Side-chain changes in an antibody Fv directed at a WGR domain-containing protein

The target sequence came from a WGR domain-containing protein of Methylobacterium tardum: MQSQCVTYRVLERLDGRFDIEVTGTNGFTVQREGFTSVTEADAALRDLRAALSIRRWHLVPQGGPALA

The starting binder was an antibody Fv: VH: EVQLVESGGGLVQPGGSLRLSCAASGFTVSDYDIHWVRQAPGKGLEWVAYIYPKYGGTSYADSVKGRFTISADTSKNTAYLQMNSLRAEDTAVYYCARLIEDPTSFLVIHLAYWGQGTLVTVSS VL: DIQMTQSPSSLSASVGDRVTITCRASQSTVFDFAWYQQKPGKAPKLLIYSDSTLQSGVPSRFSGSRSGTDFTLTISSLQPEDFATYYCQQFDFGSGITFGQGTKVEIK

Structure prediction before any mutation:
């Protein structure tokens, strides 16, 4: 039985800002835009990972499987 | 001011097709999730589909997969719901809606902005 | 996927009454939760989001709370303009957005 996973990818804009796409197991996608720094983007992902962890979900990068 | 205006509803026979439009103003449609939610007469709300136009993300409720297609034309700031193979149970008021303003937090996922709705009636 | 069971389906109340509406989620994976008000012929209006945060312009007589998988909307003193149908809404990354079936609040 695999753990339930939410995948993410970080998309860098031409203006130097970052967008994040997060995809659930049924393909439902949530996107957040306009992060002004890697630090701000990482903080949002950290908060999401913590919230998912409480619910027994894992946050993994898209195309890069997480290790145990 | 954020506004959403639906159009394209009407009377159609079973098996027919309709295209609904969701014209947006006060924001750029490519920057936000646009959702369709429907409500059958006298019934509750049912989420139907969403699109995130900038990156082309879409998802559909099981009840409409394979029959409905959501799309957007960013040059017209408008989202569309193409409805094919319509059935009597698709009869509803169709609303388009957008998430609340918090572009940096994934912890806020609810529909703050709604259009007035457009009625689709599927009947012989 | 998550099922939202909203209760009661309808209720009758008088102006000034305290009204409580409950939604129960079938799983503890609910990520975000909101309440909407809908009047006949109108689109739904967001009342409460993130369990207990009031949307701008919503009177303070409305409140929301969460206890485990139970979510509650309370109207502390019902007003004439509060006769409407109320819907709960959840989000999780498996089910996406799911609504409860609604609670119609009618004048007694």
């Amino acid at each position: 039985m695999q753990s339930q996973c939410v995948t993410y990818r970080v998309l860098e804009r031409l203006d130097g800002r970052f967008d994040i796409e997060v995809t659930g197991t049924n393909g439902f996608t949530v996107q957040r835009e306009g992060f002004t720094s890697v630090t701000e983007a990482d903080a949002a992902l950290r908060d999401l990972r913590a919230a998912l962890s409480i619910r027994r979900w894992h946050l993994v990068p898209q195309g890069g499987p997480a290790l145990a | 001011e954020v506004q959403l205006v639906e159009s394209g509803g009407g009377l159609v026979q079973p098996g027919g097709s309709l295209r609904l439009s969701c014209a947006a103003s006060g924001f750029t449609v490519s920057d936000y999730d646009i959702h369709w939610v429907r409500q059958a007469p006298g019934k509750g709300l049912e989420w139907v589909a969403y699109i995130y136009p900038k990156y082309g993300g879409t998802s559909y409720a099981d009840s409409v997969k394979g029959r409905f297609t959501i799309s957007a034309d960013t040059s017209k700031n408008t989202a569309y719901l193409q409805m094919n193979s319509l059935r009597a149970e698709d009869t509803a008021v169709y609303y388009c809606a957008r998430l609340i303003e918090d572009p940096t937090s994934f912890l806020v996922i609810h529909l703050a902005y709604w259009g007035q709705g457009t009625l689709v009636t599927v009947s012989s | 996927d998550i099922q939202m069971t909203q209760s009661p389906s309808s209720l009758s109340a008088s102006v000034g009454d305290r009204v409580t509406i409950t939604c129960r989620a079938s799983q503890s994976t609910v990520f975000d939760f909101a309440w909407y008000q809908q009047k006949p012929g109108k689109a739904p209006k967001l009342l409460i989001y993130s369990d207990s945060t009031l949307q701008s312009g919503v009177p303070s007589r409305f409140s929301g709370s969460r206890s485990g998988t139970d979510f509650t909307l309370t109207i502390s003193s019902l007003q004439p303009e509060d006769f409407a149908t109320y819907y709960c809404q959840q989000f999780d990354f498996g089910s996406g957005i799911t609504f409860g079936q609604g609670t119609k609040v009618e004048i007694k």

Binder residues are marked HC (heavy chain) or LC (light chain), unmarked residues belong to the target, and numbering is sequential along each chain. All structures and binding outcomes were computed, and none was measured.

The site had a hydrophobic groove between strand residues Ile20, Val22 and Val30 and helix residues Leu48 and Leu52, occupied at first by HC Phe106 and LC Phe93. Both chains surrounded Phe28, while the second HC loop faced a polar patch comprising Asp19, Gln31 and Glu33. Each trial altered the best design so far, called the template, and was compared with it.

Trial 1 swapped in HC S59G and L99S with LC T29D and F91E, and predicted binding ended up weaker. The variant could not be placed reliably on the target and was dropped. LC Phe91 had rested against Phe28, where a carboxylate would probably be costly to bury, although that change was not tested alone.

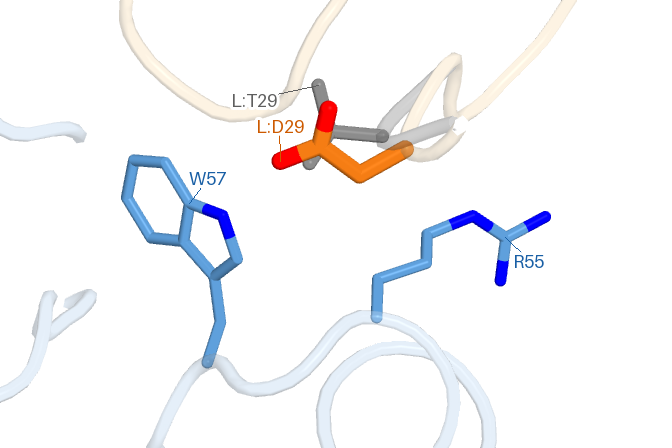
LC T29D, laid onto the template's pose, is shown with the old side chain in gray, the new one in orange, and target Arg55 and Trp57 in blue. Only one of the repeated predictions is pictured each time, with dashes for its possible hydrogen bonds; the text follows the consensus of the predictions, so the two can differ.

When HC E101R was made in trial 2, the binder was predicted to bind better. The glutamate had made no steady contact, whereas the arginine formed a salt bridge with Glu33. HC Asp31 also ceased to lie close to that like charge. A positive side chain apparently suited this acidic edge, and it entered the template.

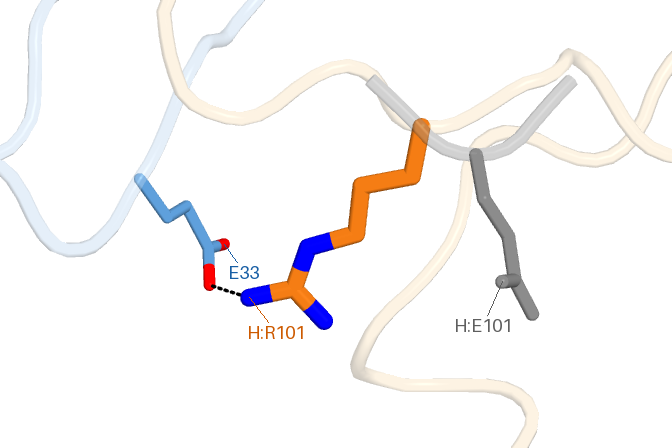
HC E101R is shown with target Glu33.

Trial 3 combined HC H35Y and F106W with LC F91L and F93G, and the computed consequence was a large loss of binding. No dependable pose emerged, and the template stood. Tryptophan may have been too bulky for the groove, while glycine removed the other ring that filled it. The remaining changes altered neighbors of Phe28, so the blame could not be apportioned.

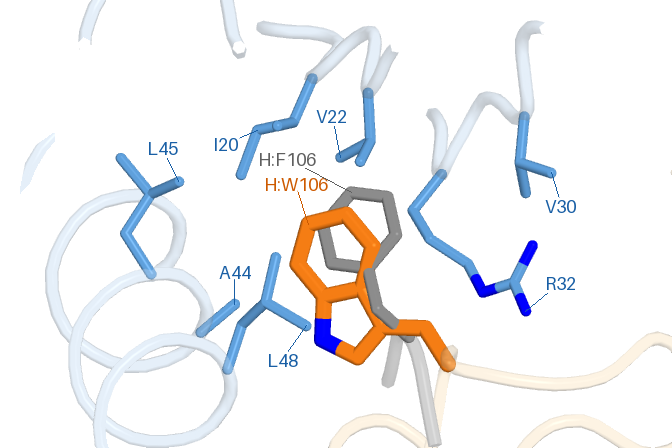
HC F106W is shown with target Ile20, Val22, Val30, Arg32 and Leu48.

With HC I100V swapped in for trial 4, predicted binding stayed about the same. Neither side chain touched the target steadily, which probably explained why losing a methyl group mattered little. Isoleucine was retained.

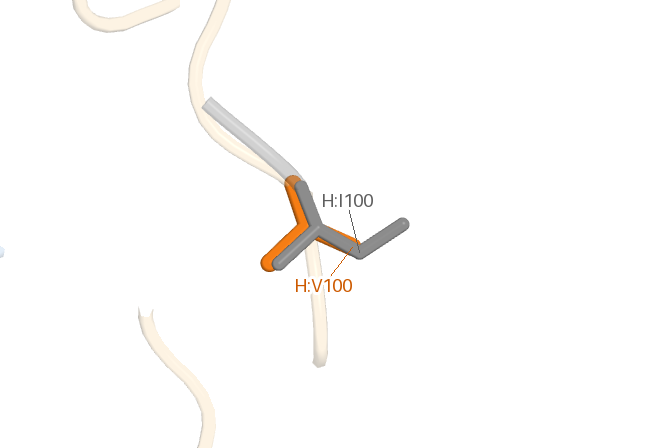
HC I100V is shown with no target residue near enough to draw.

When trial 5 introduced HC Y55W, S59N, F106Y and L107F, the model indicated better binding, and all four were carried forward. HC Trp55 gave up the tyrosine's hydrogen bond to Asp19 but spread across the sheet from Arg9 to Gln31 and bonded to Glu33. HC Asn59 reached the backbone of Asn26, which serine had only grazed. HC Tyr106 left the groove, perhaps because its hydroxyl resisted burial, and HC Phe107 moved in, where leucine had packed only against Leu48. The gain belonged to the set and did not mean that every member helped.

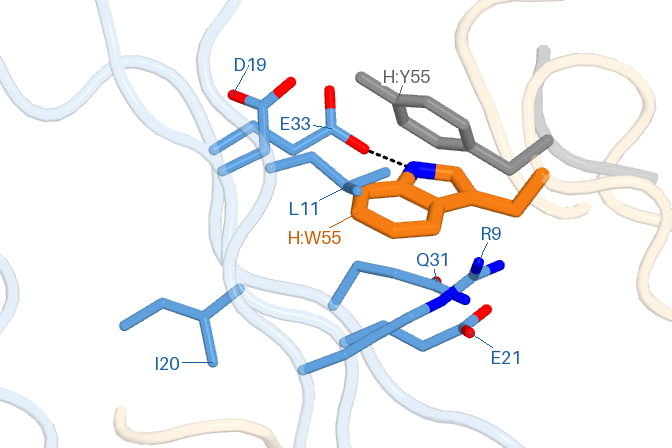
HC Y55W is shown with target Arg9, Leu11, Asp19, Glu21, Gln31 and Glu33.

Trial 6 made LC G96N, and the consequence was a predicted loss of binding. Both residues merely brushed Asn26 and Phe28, so local contacts did not explain it. Elsewhere HC Phe107 lost Gln31 and LC Ser28 lost a hydrogen bond to Arg56. Glycine, which was kept, may have allowed a favorable loop shape.

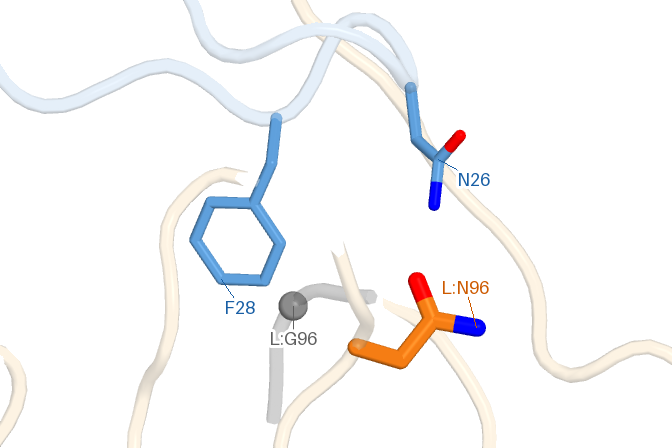
LC G96N is shown with target Asn26 and Phe28.

Trial 7 swapped in HC N59S and F107L, leaving a far weaker predicted binder that had no reliable pose and was discarded. The changes removed the amide that bonded to Asn26 and the ring that filled the groove. With tyrosine still at HC 106, the loop probably lacked a good substitute for that ring.

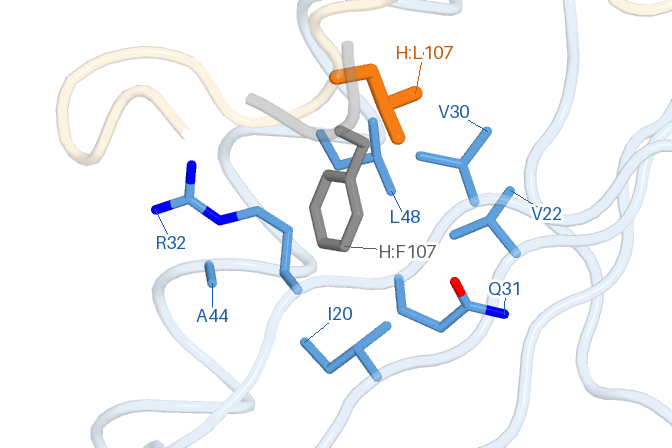
HC F107L is shown with target Ile20, Val22, Val30, Arg32 and Leu48.

When HC D33S, Y52F, W55R and R101D were made in trial 8, the variant was expected to bind worse, and it was set aside. HC Phe52 lacked the hydroxyl that had bonded to Glu33, and HC Asp101 could not replace the salt bridge to it. HC Arg55 paired with Glu21 but covered less of the sheet and lay near the positive Arg9. HC position 33 had little contact either way. Stripping Glu33 of partners was a plausible cause.

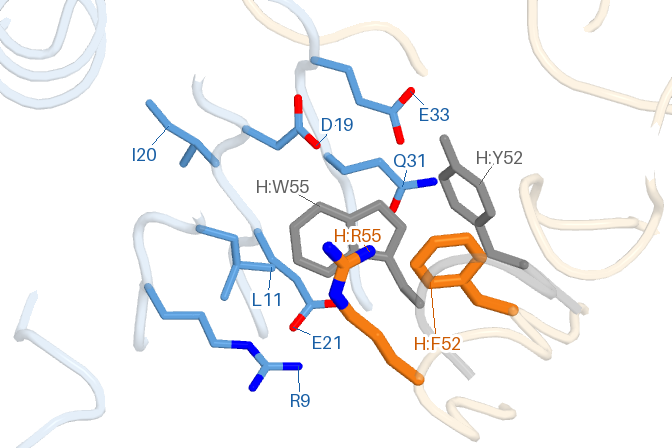
HC W55R and Y52F are shown with target Arg9, Leu11, Glu21, Gln31 and Glu33.

Trial 9 paired HC W55Q with I109Y, for a computed loss of binding that left the template unchanged. Glutamine bonded to Glu21 but surrendered the broad packing of the indole ring. HC Tyr109 kept the isoleucine's contact with Val30 but not with Phe28, and HC Tyr50 and HC Tyr52 lost hydrogen bonds to Thr29 and Glu33, respectively. The new polar contact seemed insufficient compensation.

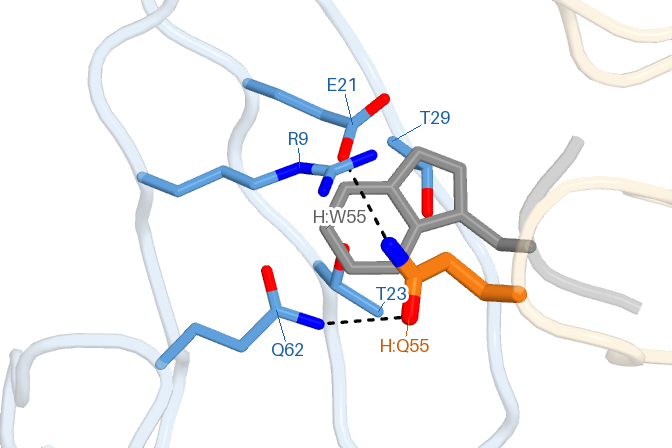
HC W55Q is shown with target Arg9, Glu21, Thr23 and Thr29, with the old binder laid onto the new pose.

With HC R101E and S105V swapped in for trial 10, predicted binding ended up weaker, and neither was kept. The salt bridge to Glu33 disappeared, as did the backbone hydrogen bond between HC Ser105 and Arg32. This agreed with trial 2, although the valine may have shared responsibility.

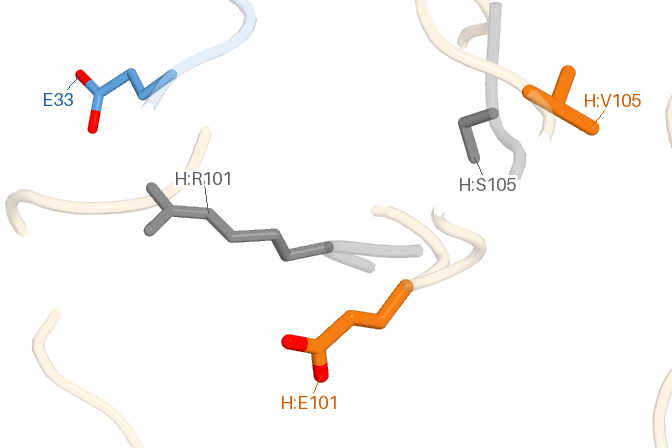
HC R101E and S105V are shown with target Glu33.

When trial 11 made HC T58I and I109Y with LC D92S and G96S, modelled binding was far worse, and the template remained. No trustworthy pose was available to explain this. Of the replaced residues, only HC Ile109 had packed firmly, against Phe28 and Val30. Tyrosine there had now appeared in two losing sets, which suggested a poor fit without proving one.

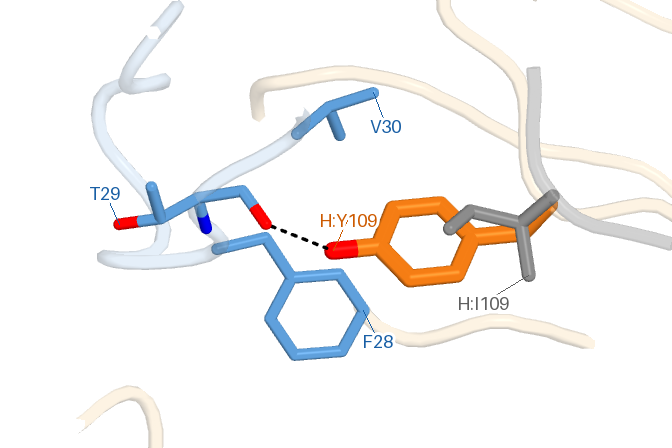
HC I109Y is shown with target Phe28, Thr29 and Val30.

Trial 12 combined HC W55Y, N59S, R101E and F107L, and the predicted consequence was a large loss. The rejected variant differed from the starting design only by HC F106Y, yet it could not be positioned with confidence. This suggested that tyrosine was a poor occupant of the groove and that its companions had masked the cost in trial 5.

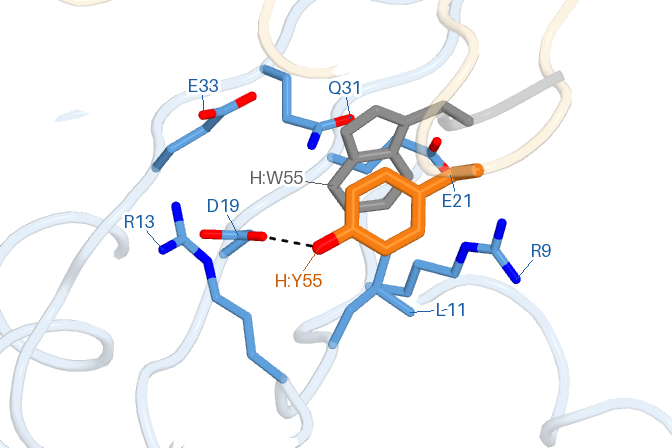
HC W55Y is shown with target Arg9, Leu11, Asp19, Glu21, Gln31 and Glu33.

Trial 13 swapped in HC G57D and Y106F, giving a stronger predicted binder that became the template. Whereas the tyrosine had only skimmed Arg32 and Asp47, HC Phe106 settled against Ile20, Val22, Val30, Arg32 and Leu48, and HC Phe107 gained Ala51. HC Asp57 bonded to Thr29 and Gln31 where glycine had made no steady contact, despite lying near the negative Glu21. Either change, or both, could have produced the gain.

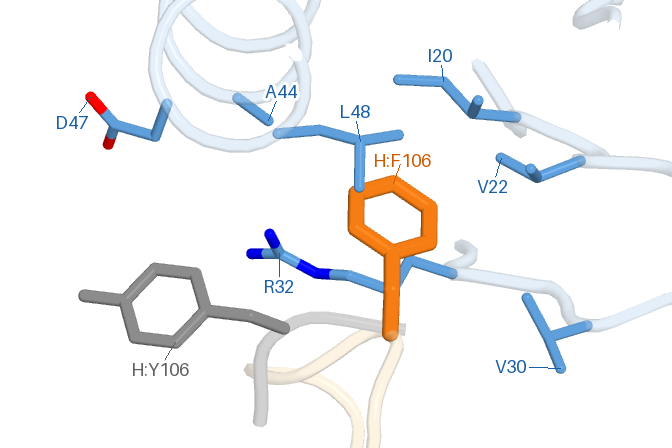
HC Y106F is shown with target Ile20, Val22, Val30, Arg32, Asp47 and Leu48.

When HC I109L and H110R were made in trial 14, the binder was predicted to bind better, and both were adopted. The differently branched leucine packed against Phe28, whereas isoleucine had by then packed only against Val30. LC Phe31 also reached Phe28 as HC Trp47 left it, and LC Ile2 and LC Gln27 met Arg55. Neither residue at HC 110 held a steady contact, so any contribution there was probably indirect.

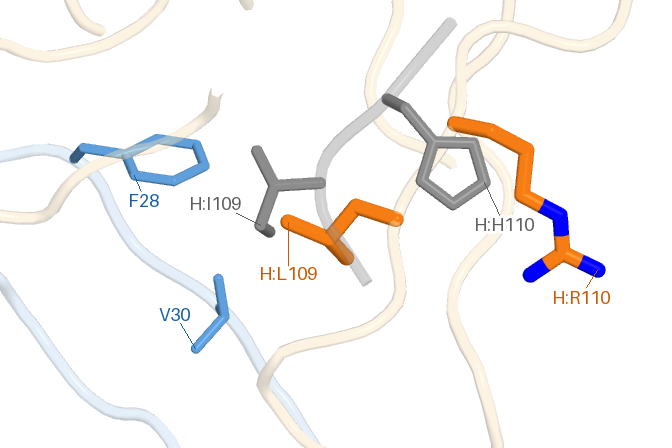
HC I109L and H110R are shown with target Phe28 and Val30.

Trial 15 joined HC N59H, D102R and F107Y with LC S28W, and the computed consequence was a large loss of binding, so none was kept. HC His59 preserved the bond to Asn26 and added packing, LC Trp28 packed against Ile54, and HC Arg102 found no partner. However, HC Tyr107 lost Ala51, HC Phe106 lost Val30 and Gln31, and LC Phe31 lost Phe28. New contacts at the rim apparently could not repay a loosened core.

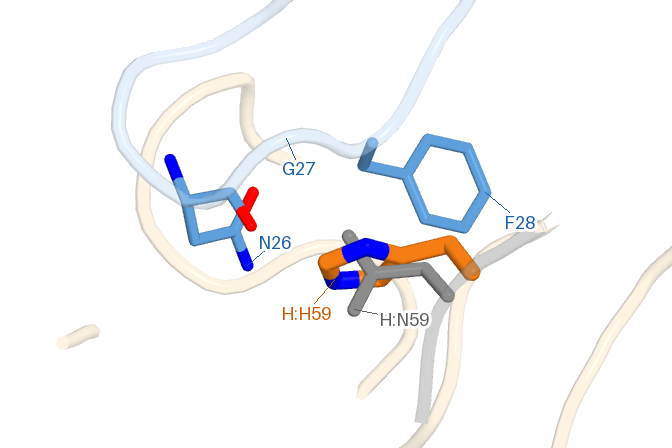
HC N59H is shown with target Asn26, Gly27 and Phe28.

The best design was the template from trial 14, predicted to bind far better than the start and modelled with a confident interface. It carried HC Y55W, G57D, S59N, E101R, L107F, I109L and H110R, with the LC unchanged.

Its sequence was: VH: EVQLVESGGGLVQPGGSLRLSCAASGFTVSDYDIHWVRQAPGKGLEWVAYIYPKWGDTNYADSVKGRFTISADTSKNTAYLQMNSLRAEDTAVYYCARLIRDPTSFFVLRLAYWGQGTLVTVSS VL: DIQMTQSPSSLSASVGDRVTITCRASQSTVFDFAWYQQKPGKAPKLLIYSDSTLQSGVPSRFSGSRSGTDFTLTISSLQPEDFATYYCQQFDFGSGITFGQGTKVEIK

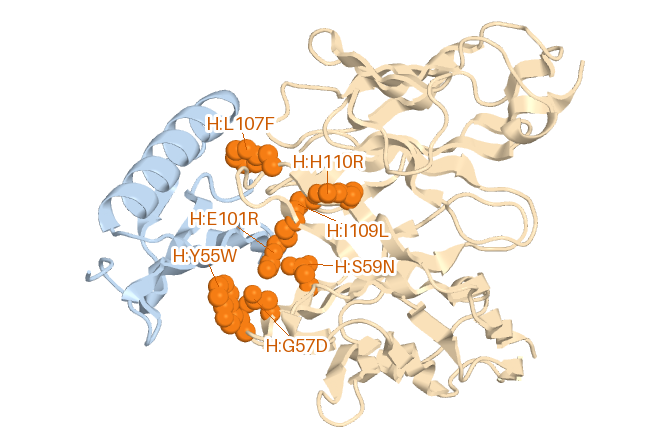
The whole final complex is shown with the target in pale blue, the binder in pale orange, and side chains that differ from the start as orange spheres.

The predictions favored a binder that filled the groove with phenylalanines at HC 106 and LC 93, supported by HC Phe107 against the helix. Around Phe28 they favored nonpolar packing from HC Tyr50, HC Leu109, LC Phe31, LC Phe91 and LC Ile97. At the polar patch, the clearest preference was for arginine at HC 101, which joined HC Tyr52 and HC Lys54 at Glu33. A broad ring at HC 55 and hydrogen-bonding side chains at HC 57 and HC 59 were also favored, though only in combinations. The predictions argued against asparagine in place of LC Gly96 and, less directly, against tyrosine at HC 106 or HC 109, an acid at HC 101, and removing rings from the hydrophobic core.